Fitting a minibinder to ribosomal protein bS16

This site asks a binder to handle three kinds of chemistry at once: positively charged side chains, aromatic rings, and polar groups that need hydrogen-bond partners once water is displaced. It belongs to the small ribosomal subunit protein bS16 from the Parcubacteria group.

Target sequence: MLKIRFQRVGRKNQPHFRLVLTESTSSAKKKAKEILGFYDPVKKTSNVDPDRVKYWIDRGAQPSSTAHNFLVTKKVIEAKKIPVHKKAKPKEQVSTHNPQAAQPATPSPTA

Starting binder, 90 residues: GEEEEEELEEEAENAIWLARLFLKFNIEEGDYEEASKKALRAMIEEGEDHIFDVNDMIRKGVEKYEATLIELRARLEEAVAKLKAVLAAQ

Backbone model:
């Protein structure tokens, strides 16, 4: 499962954070699969790629509660339209676009 | 040695700032009193993970941050208790 969470970076005593996409089993020190944004809590500045964030959430990535509320505050996602409680409604959450090629089993082309 | 102590200080600093972000966005600026049961459980779990990490740093005895970690633990425990009270009231 993929998660969206904060990762601390920057120099000692200069707290800077990256918003990252990670595997749920990855340690906090492992490299991220993708960097989605940046946050500086001292200057209160941020830079978030909203298209990449929305893309991964749509594909089932789970933001931490901290990341979720941050993204709502920055108006990247809508708080009231993403209810955390759902009724029992099965919904297909597979890839939104996956050209199921019949099988691109190609032998190595001889150059 | 000095290299090992510096790594523990960096680890403690990371745990402190990640916990501060949790408190900022979920408690200080969040509308946790209006959050769903699922959101409250997620906040509680995340808060408890921060408490575990802070306790681990206190146990390792990082002198530079000991007072900060103890204060932060108290803030995290209070925050989790508030979240649990809201969840129980639903």
């Amino acid at each position: 499962m993929l998660k969206i969470r904060f990762q601390r970076v920057g120099r000692k005593n200069q707290p800077h954070f990256r918003l990252v996409l990670t595997e749920s089993t990855s340690s906090a020190k492992k490299k991220a699969k993708e960097i989605l944004g940046f946050y500086d809590p001292v200057k209160k500045t941020s830079n978030v790629d909203p298209d990449r964030v929305k893309y991964w959430i749509d594909r089932g990535a789970q933001p931490s509660s901290t990341a979720h509320n941050f993204l709502v505050t920055k108006k990247v996602i809508e708080a009231k339209k993403i209810p955390v409680h759902k009724k029992a409604k099965p919904k297909e959450q597979v890839s939104t676009h996956n050209p199921q090629a019949a099988q691109p089993a190609t032998p190595s082309p001889t150059a | 040695g000095e290299e090992e102590e510096e790594e523990l200080e960096e680890e403690a600093e990371n745990a402190i700032w990640l916990a501060r972000l949790f408190l900022k966005f979920n408690i200080e600026e969040g509308d946790y009193e209006e959050a769903s049961k699922k959101a409250l459980r997620a906040m509680i779990e995340e808060g408890e993970d921060h408490i575990f990490d802070v306790n681990d740093m206190i146990r390792k005895g990082v002198e530079k941050y000991e007072a900060t970690l103890i204060e932060l633990r108290a803030r995290l425990e209070e925050a989790v208790a508030k979240l649990k009270a809201v969840l129980a009231a639903q």

All structures and binding outcomes here are predictions, with no measurements behind them.

At the start, the binder's first helix sets E6, E13 and N14 against the basic patch formed by target R8 and K12. Binder W17, L18, L21 and F25 cover target F6, F17, Y39 and F70, while binder N26 and E46 hydrogen-bond around target S65 and T66. Substitutions are always in the binder, and each mutant is compared with the reference, the best design so far.

In silico, the affinity of E6Q+K38M+E46A falls far below that of the reference. Q6 lacks the charge that pairs E6 with target K12, and A46 cannot make the glutamate's hydrogen bonds to target S65 and T66. Binder K38 has no stable contact to lose. No reliable bound arrangement emerges.

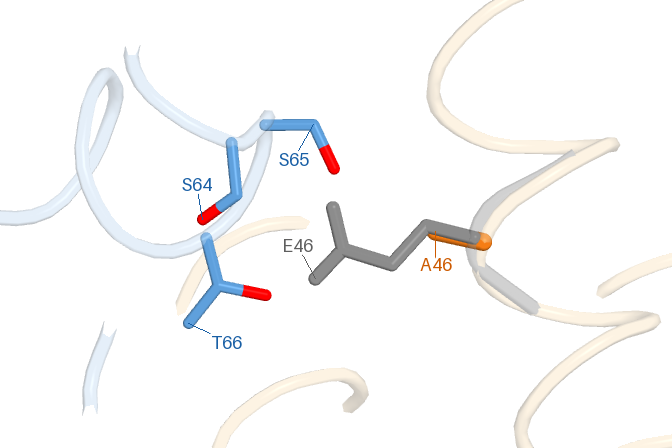
E46A overlaid on the earlier pose near target S64, S65 and T66, with the old side chain gray, the new one orange and target residues blue. The close-ups each come from a single predicted structure, whose polar contacts are dashed; the text goes by what most predictions agree on, which may be fewer bonds.

Grafting E13R+A39Y+E46Y onto the reference greatly loosens its predicted grip. R13 would face target R8 with a like charge in place of a salt bridge, and Y46 puts a bulky ring where a carboxylate accepts hydrogen bonds. Binder A39 is not a contact residue. The mutant cannot be placed with confidence, so these reasons are inferences.

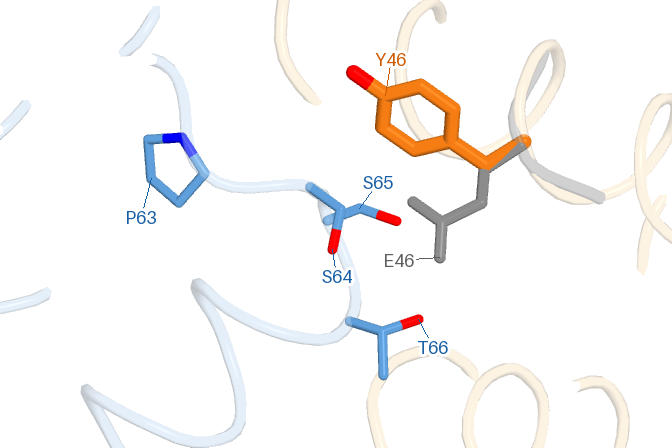
E46Y overlaid on the earlier pose, with target P63, S64, S65 and T66.

Carrying F25D+M43E, the binder is severely impaired in modelled binding. In the reference, F25 rests against target Y39, T66 and F70, and M43 grazes target S65 and N69. Burying new carboxylates there is probably costly, and the mutant finds no convincing fit.

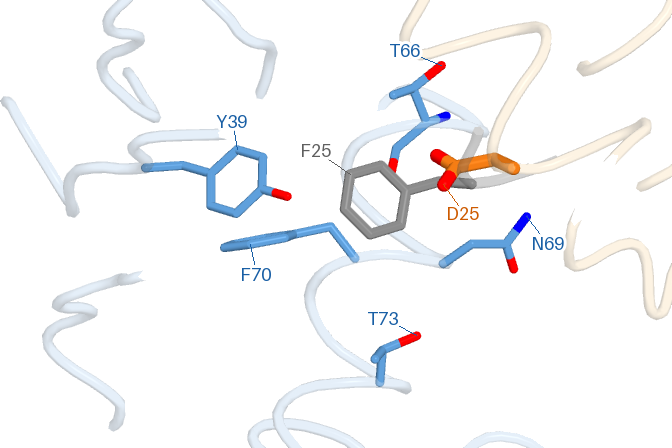
F25D overlaid on the earlier pose, with target Y39, T66, N69 and F70.

The G1S+E34Y mutant shows better predicted binding. Neither original residue holds a steady contact, nor does S1, but Y34 reaches from a loop to brush target K81, I82 and V84. Meanwhile binder E6 loses its salt bridge to target K12. The tyrosine may help, though its effect is not isolated. This mutant becomes the reference.

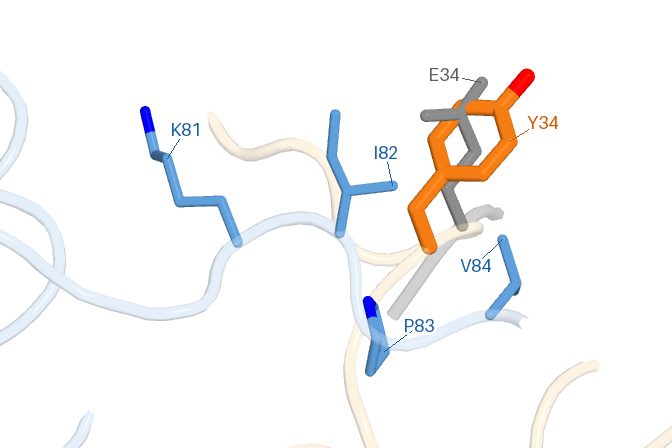
E34Y beside target K81, I82, P83 and V84.

The computed affinity of E13M+W17A+I70L is about on par with the reference. M13 still lies against target R8 and K12 but gives up the salt bridge to R8. Where W17 covers target P15, F17 and P41, A17 meets R8 and F17, and binder L21 gains contact with target T66. Binder position 70 stays off the interface. Gains and losses may cancel, and the reference stands.

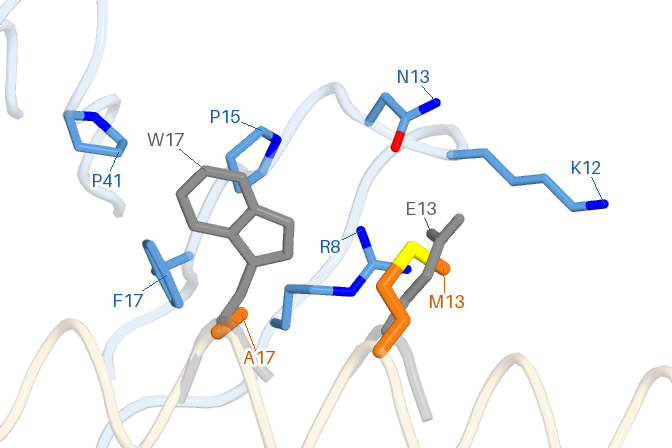
W17A and E13M among target R8, K12, P15, F17 and P41.

Adding E9S+E13F+E46R sharply weakens the binder's expected hold. The reference's salt bridges from E9 to target K12 and from E13 to target R8 become impossible, and arginine cannot accept the hydrogen bonds that E46 takes from target S65 and T66. No dependable complex results.

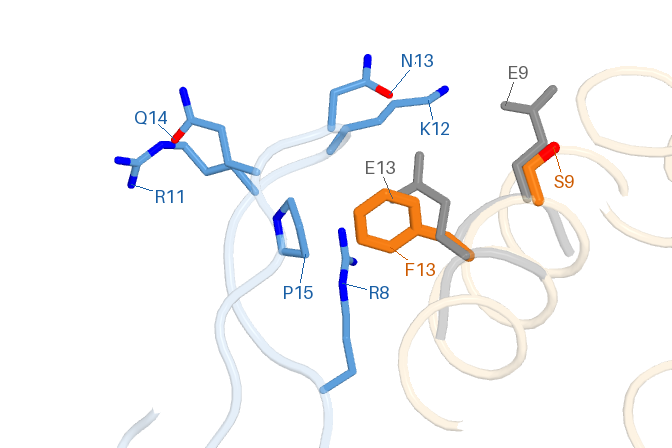
E13F and E9S overlaid on the earlier pose, with target R8, R11, K12 and P15.

With E13M+K64R+A67P, predicted binding is impaired. This time M13 has no lasting contact with target R8 or K12, and binder position 64 no longer sits by the like charge of K12. Since methionine keeps its packing in the earlier mutant, P67 is a plausible culprit: it makes no steady target contact, but proline can distort the third helix.

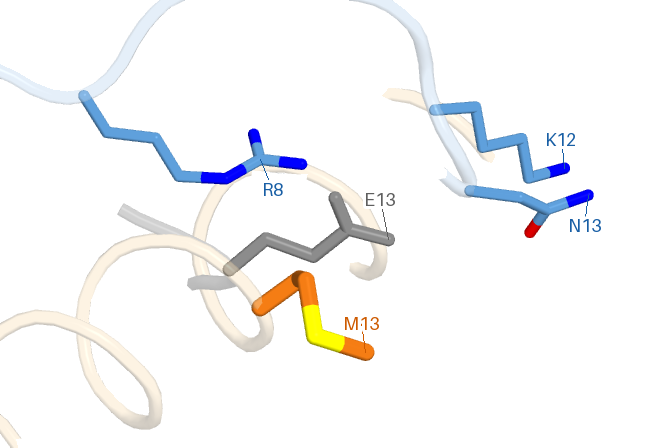
E13M with target R8, K12 and N13.

The E13P+Y34G+K64R mutant shows far poorer computed binding. P13 loses the glutamate's contacts with target R8 and K12, G34 loses the tyrosine's light touch around target I82, and R64 engages nothing steadily. Proline may also bend the main binding helix.

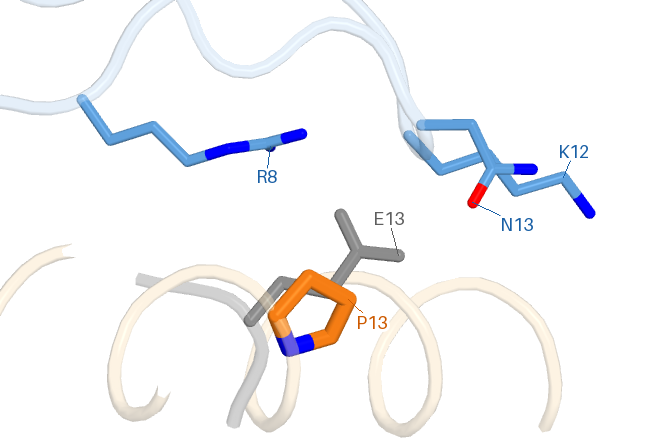
E13P with target R8, K12 and N13.

In silico, the affinity of W17A+K64R+T68E improves over the reference. A17 again trades the tryptophan's contacts with target P15 and P41 for R8 while keeping F17, now with the E13 salt bridge intact. R64 remains near the like charge of target K12, position 68 stays off the interface, and binder N14 loses its hydrogen bond to target R8. A smaller residue may let the helix seat better, but the contacts do not clearly explain the gain. All three substitutions carry forward.

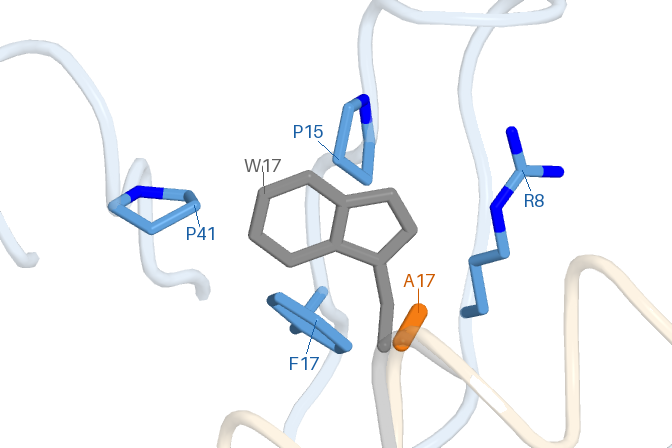
W17A with target R8, P15, F17 and P41.

Grafting E13D+N26D+E46I onto this new reference greatly loosens its modelled grip. D13 has less reach toward target R8. D26 loses the donor group of an amide that bonds to target S65, T66 and N69, and the I46 side chain cannot hydrogen-bond at all. The mutant's placement is too uncertain to show which matters most.

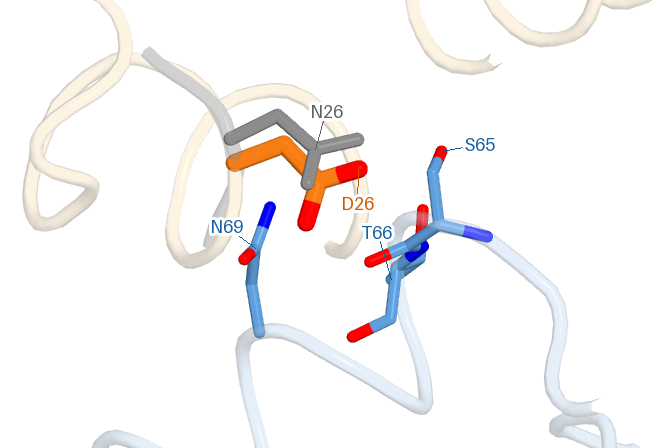
N26D overlaid on the earlier pose, with target S65, T66 and N69.

Carrying A17R+E29R+E46D, the binder is expected to bind much more weakly. R17 would put a positive charge beside target R8, and R29 reverses a charge that skims target T73. D46 keeps its charge but may be too short for target S65 and T66. Without a trustworthy complex, each remains only a possibility.

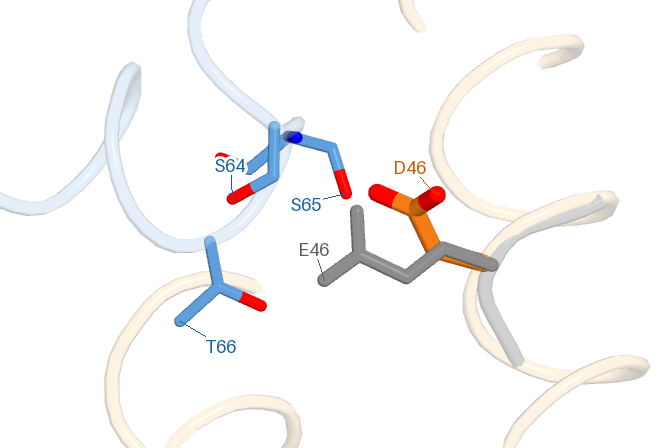
E46D overlaid on the earlier pose, with target S64, S65 and T66.

The L21A+K24R mutant shows much poorer predicted binding. In the reference, L21 nestles among target F6, F17, Y39 and T66, and K24 leans on Y39. The mutant has no well-defined binding mode. Because K24R is conservative, the hydrophobic gap left by alanine is the likelier cause.

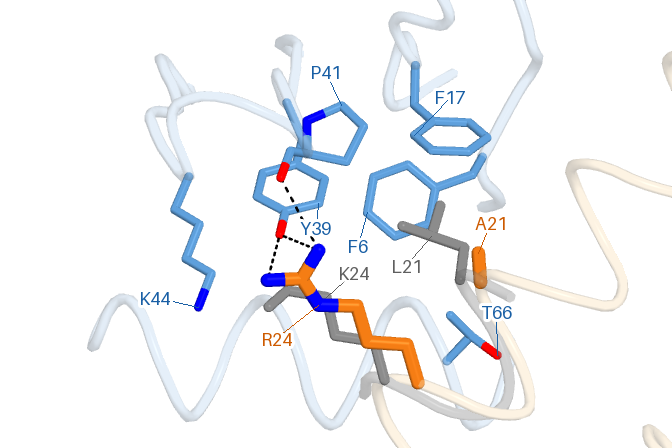
L21A and K24R among target F6, F17, Y39, K44 and T66.

The computed affinity of A17N+K24D+Y34F declines relative to the reference. N17 keeps the alanine's contacts and adds target P15. F34 grazes target I82, whereas Y34 no longer has a steady contact in the reference. Binder E13 gains a hydrogen bond to the backbone of target N13, and F25 adds packing against target N69 and T73. D24, however, loses the lysine's contact with target Y39, which may outweigh these additions.

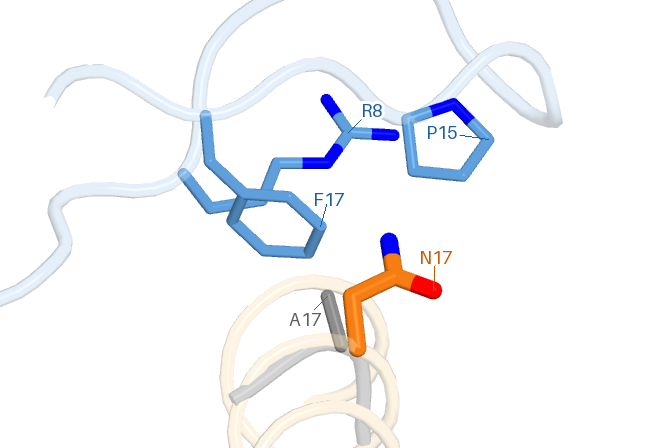
A17N with target R8, P15 and F17.

Introducing Y34L+E46R drastically weakens the predicted hold. Y34 has no stable contact to give up, so suspicion falls on R46, a long cation replacing an acceptor matched to the backbone and hydroxyls of target S65 and T66. No reliable fit is found.

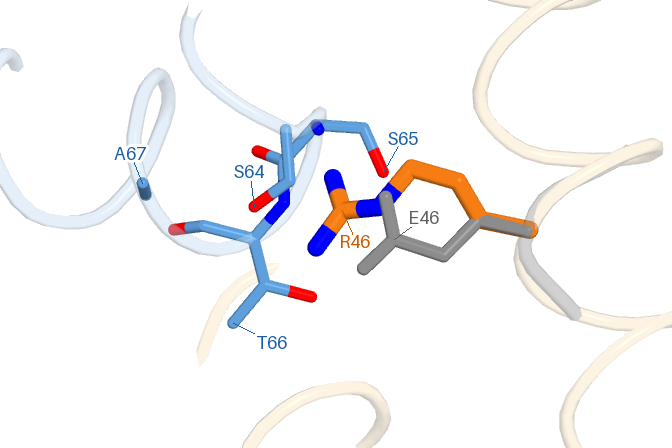
E46R overlaid on the earlier pose, with target S64, S65, T66 and A67.

With E7W+N26Y+Q90L, modelled binding is severely impaired. E7 only brushes target K29, and Q90 is off the interface. The mutant's position is unresolved, but tyrosine is probably too large to replace N26 in its hydrogen bonds to target S65, T66 and N69.

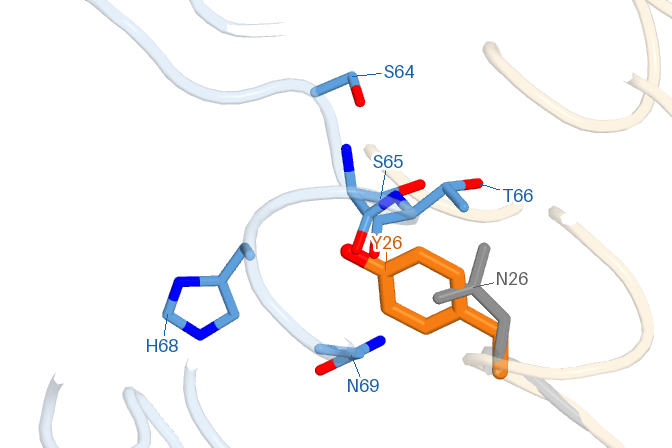
N26Y overlaid on the earlier pose, with target S65, T66, H68 and N69.

The S36E+E46H mutant shows far poorer computed binding. S36 has no regular partner on the target, and histidine is unlikely to reproduce the carboxylate's bonds to target S65 and T66. Again no credible complex forms, and the reference stands.

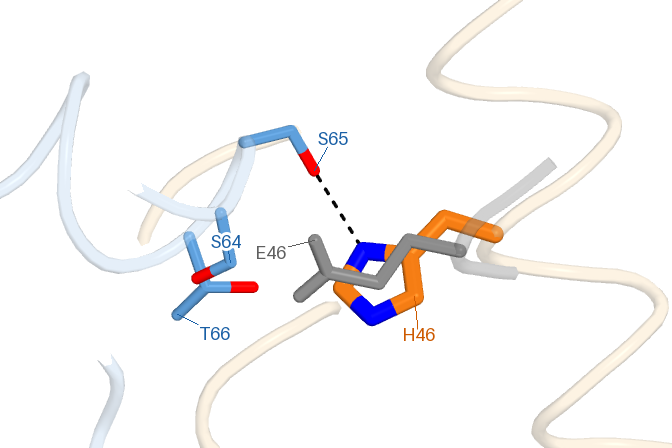
E46H with target S64, S65 and T66.

The best design overall is G1S+W17A+E34Y+K64R+T68E, which has a confidently modelled interface and is predicted to bind far better than the start.

Final sequence: SEEEEEELEEEAENAIALARLFLKFNIEEGDYEYASKKALRAMIEEGEDHIFDVNDMIRKGVERYEAELIELRARLEEAVAKLKAVLAAQ

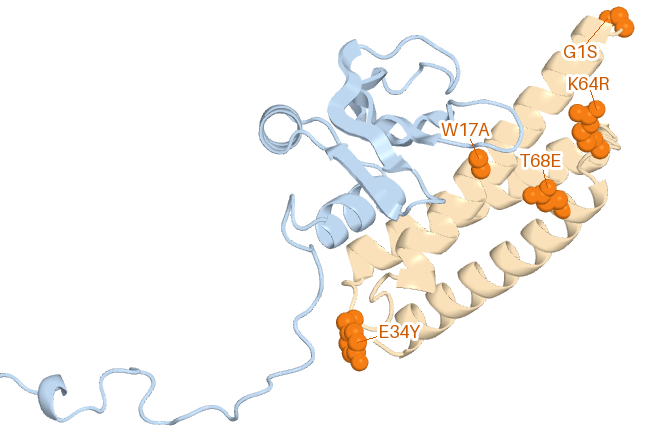
The final complex, with the target pale blue, the binder pale orange and side chains that differ from the start as orange spheres.

The predictions favor a hydrophobic center, with binder L18, L21 and F25 covering the target's aromatic rings and the long chain of K24 against target Y39. Alanine suffices at binder position 17, though its benefit is never isolated. Beside this center, target S65 and T66 are best served by the amide of binder N26 and the carboxylate of E46. Every mutant that replaces either fares far worse, even with aspartate, although each carries other substitutions too.

At the edges, the favored design pairs binder E9, E13 and D31 with target K12, R8 and K81 respectively, although methionine at 13 is tolerated in one combination. The predictions argue against shrinking L21, charging F25, exchanging N26 or E46, facing target R8 with arginine, and placing proline within the helices.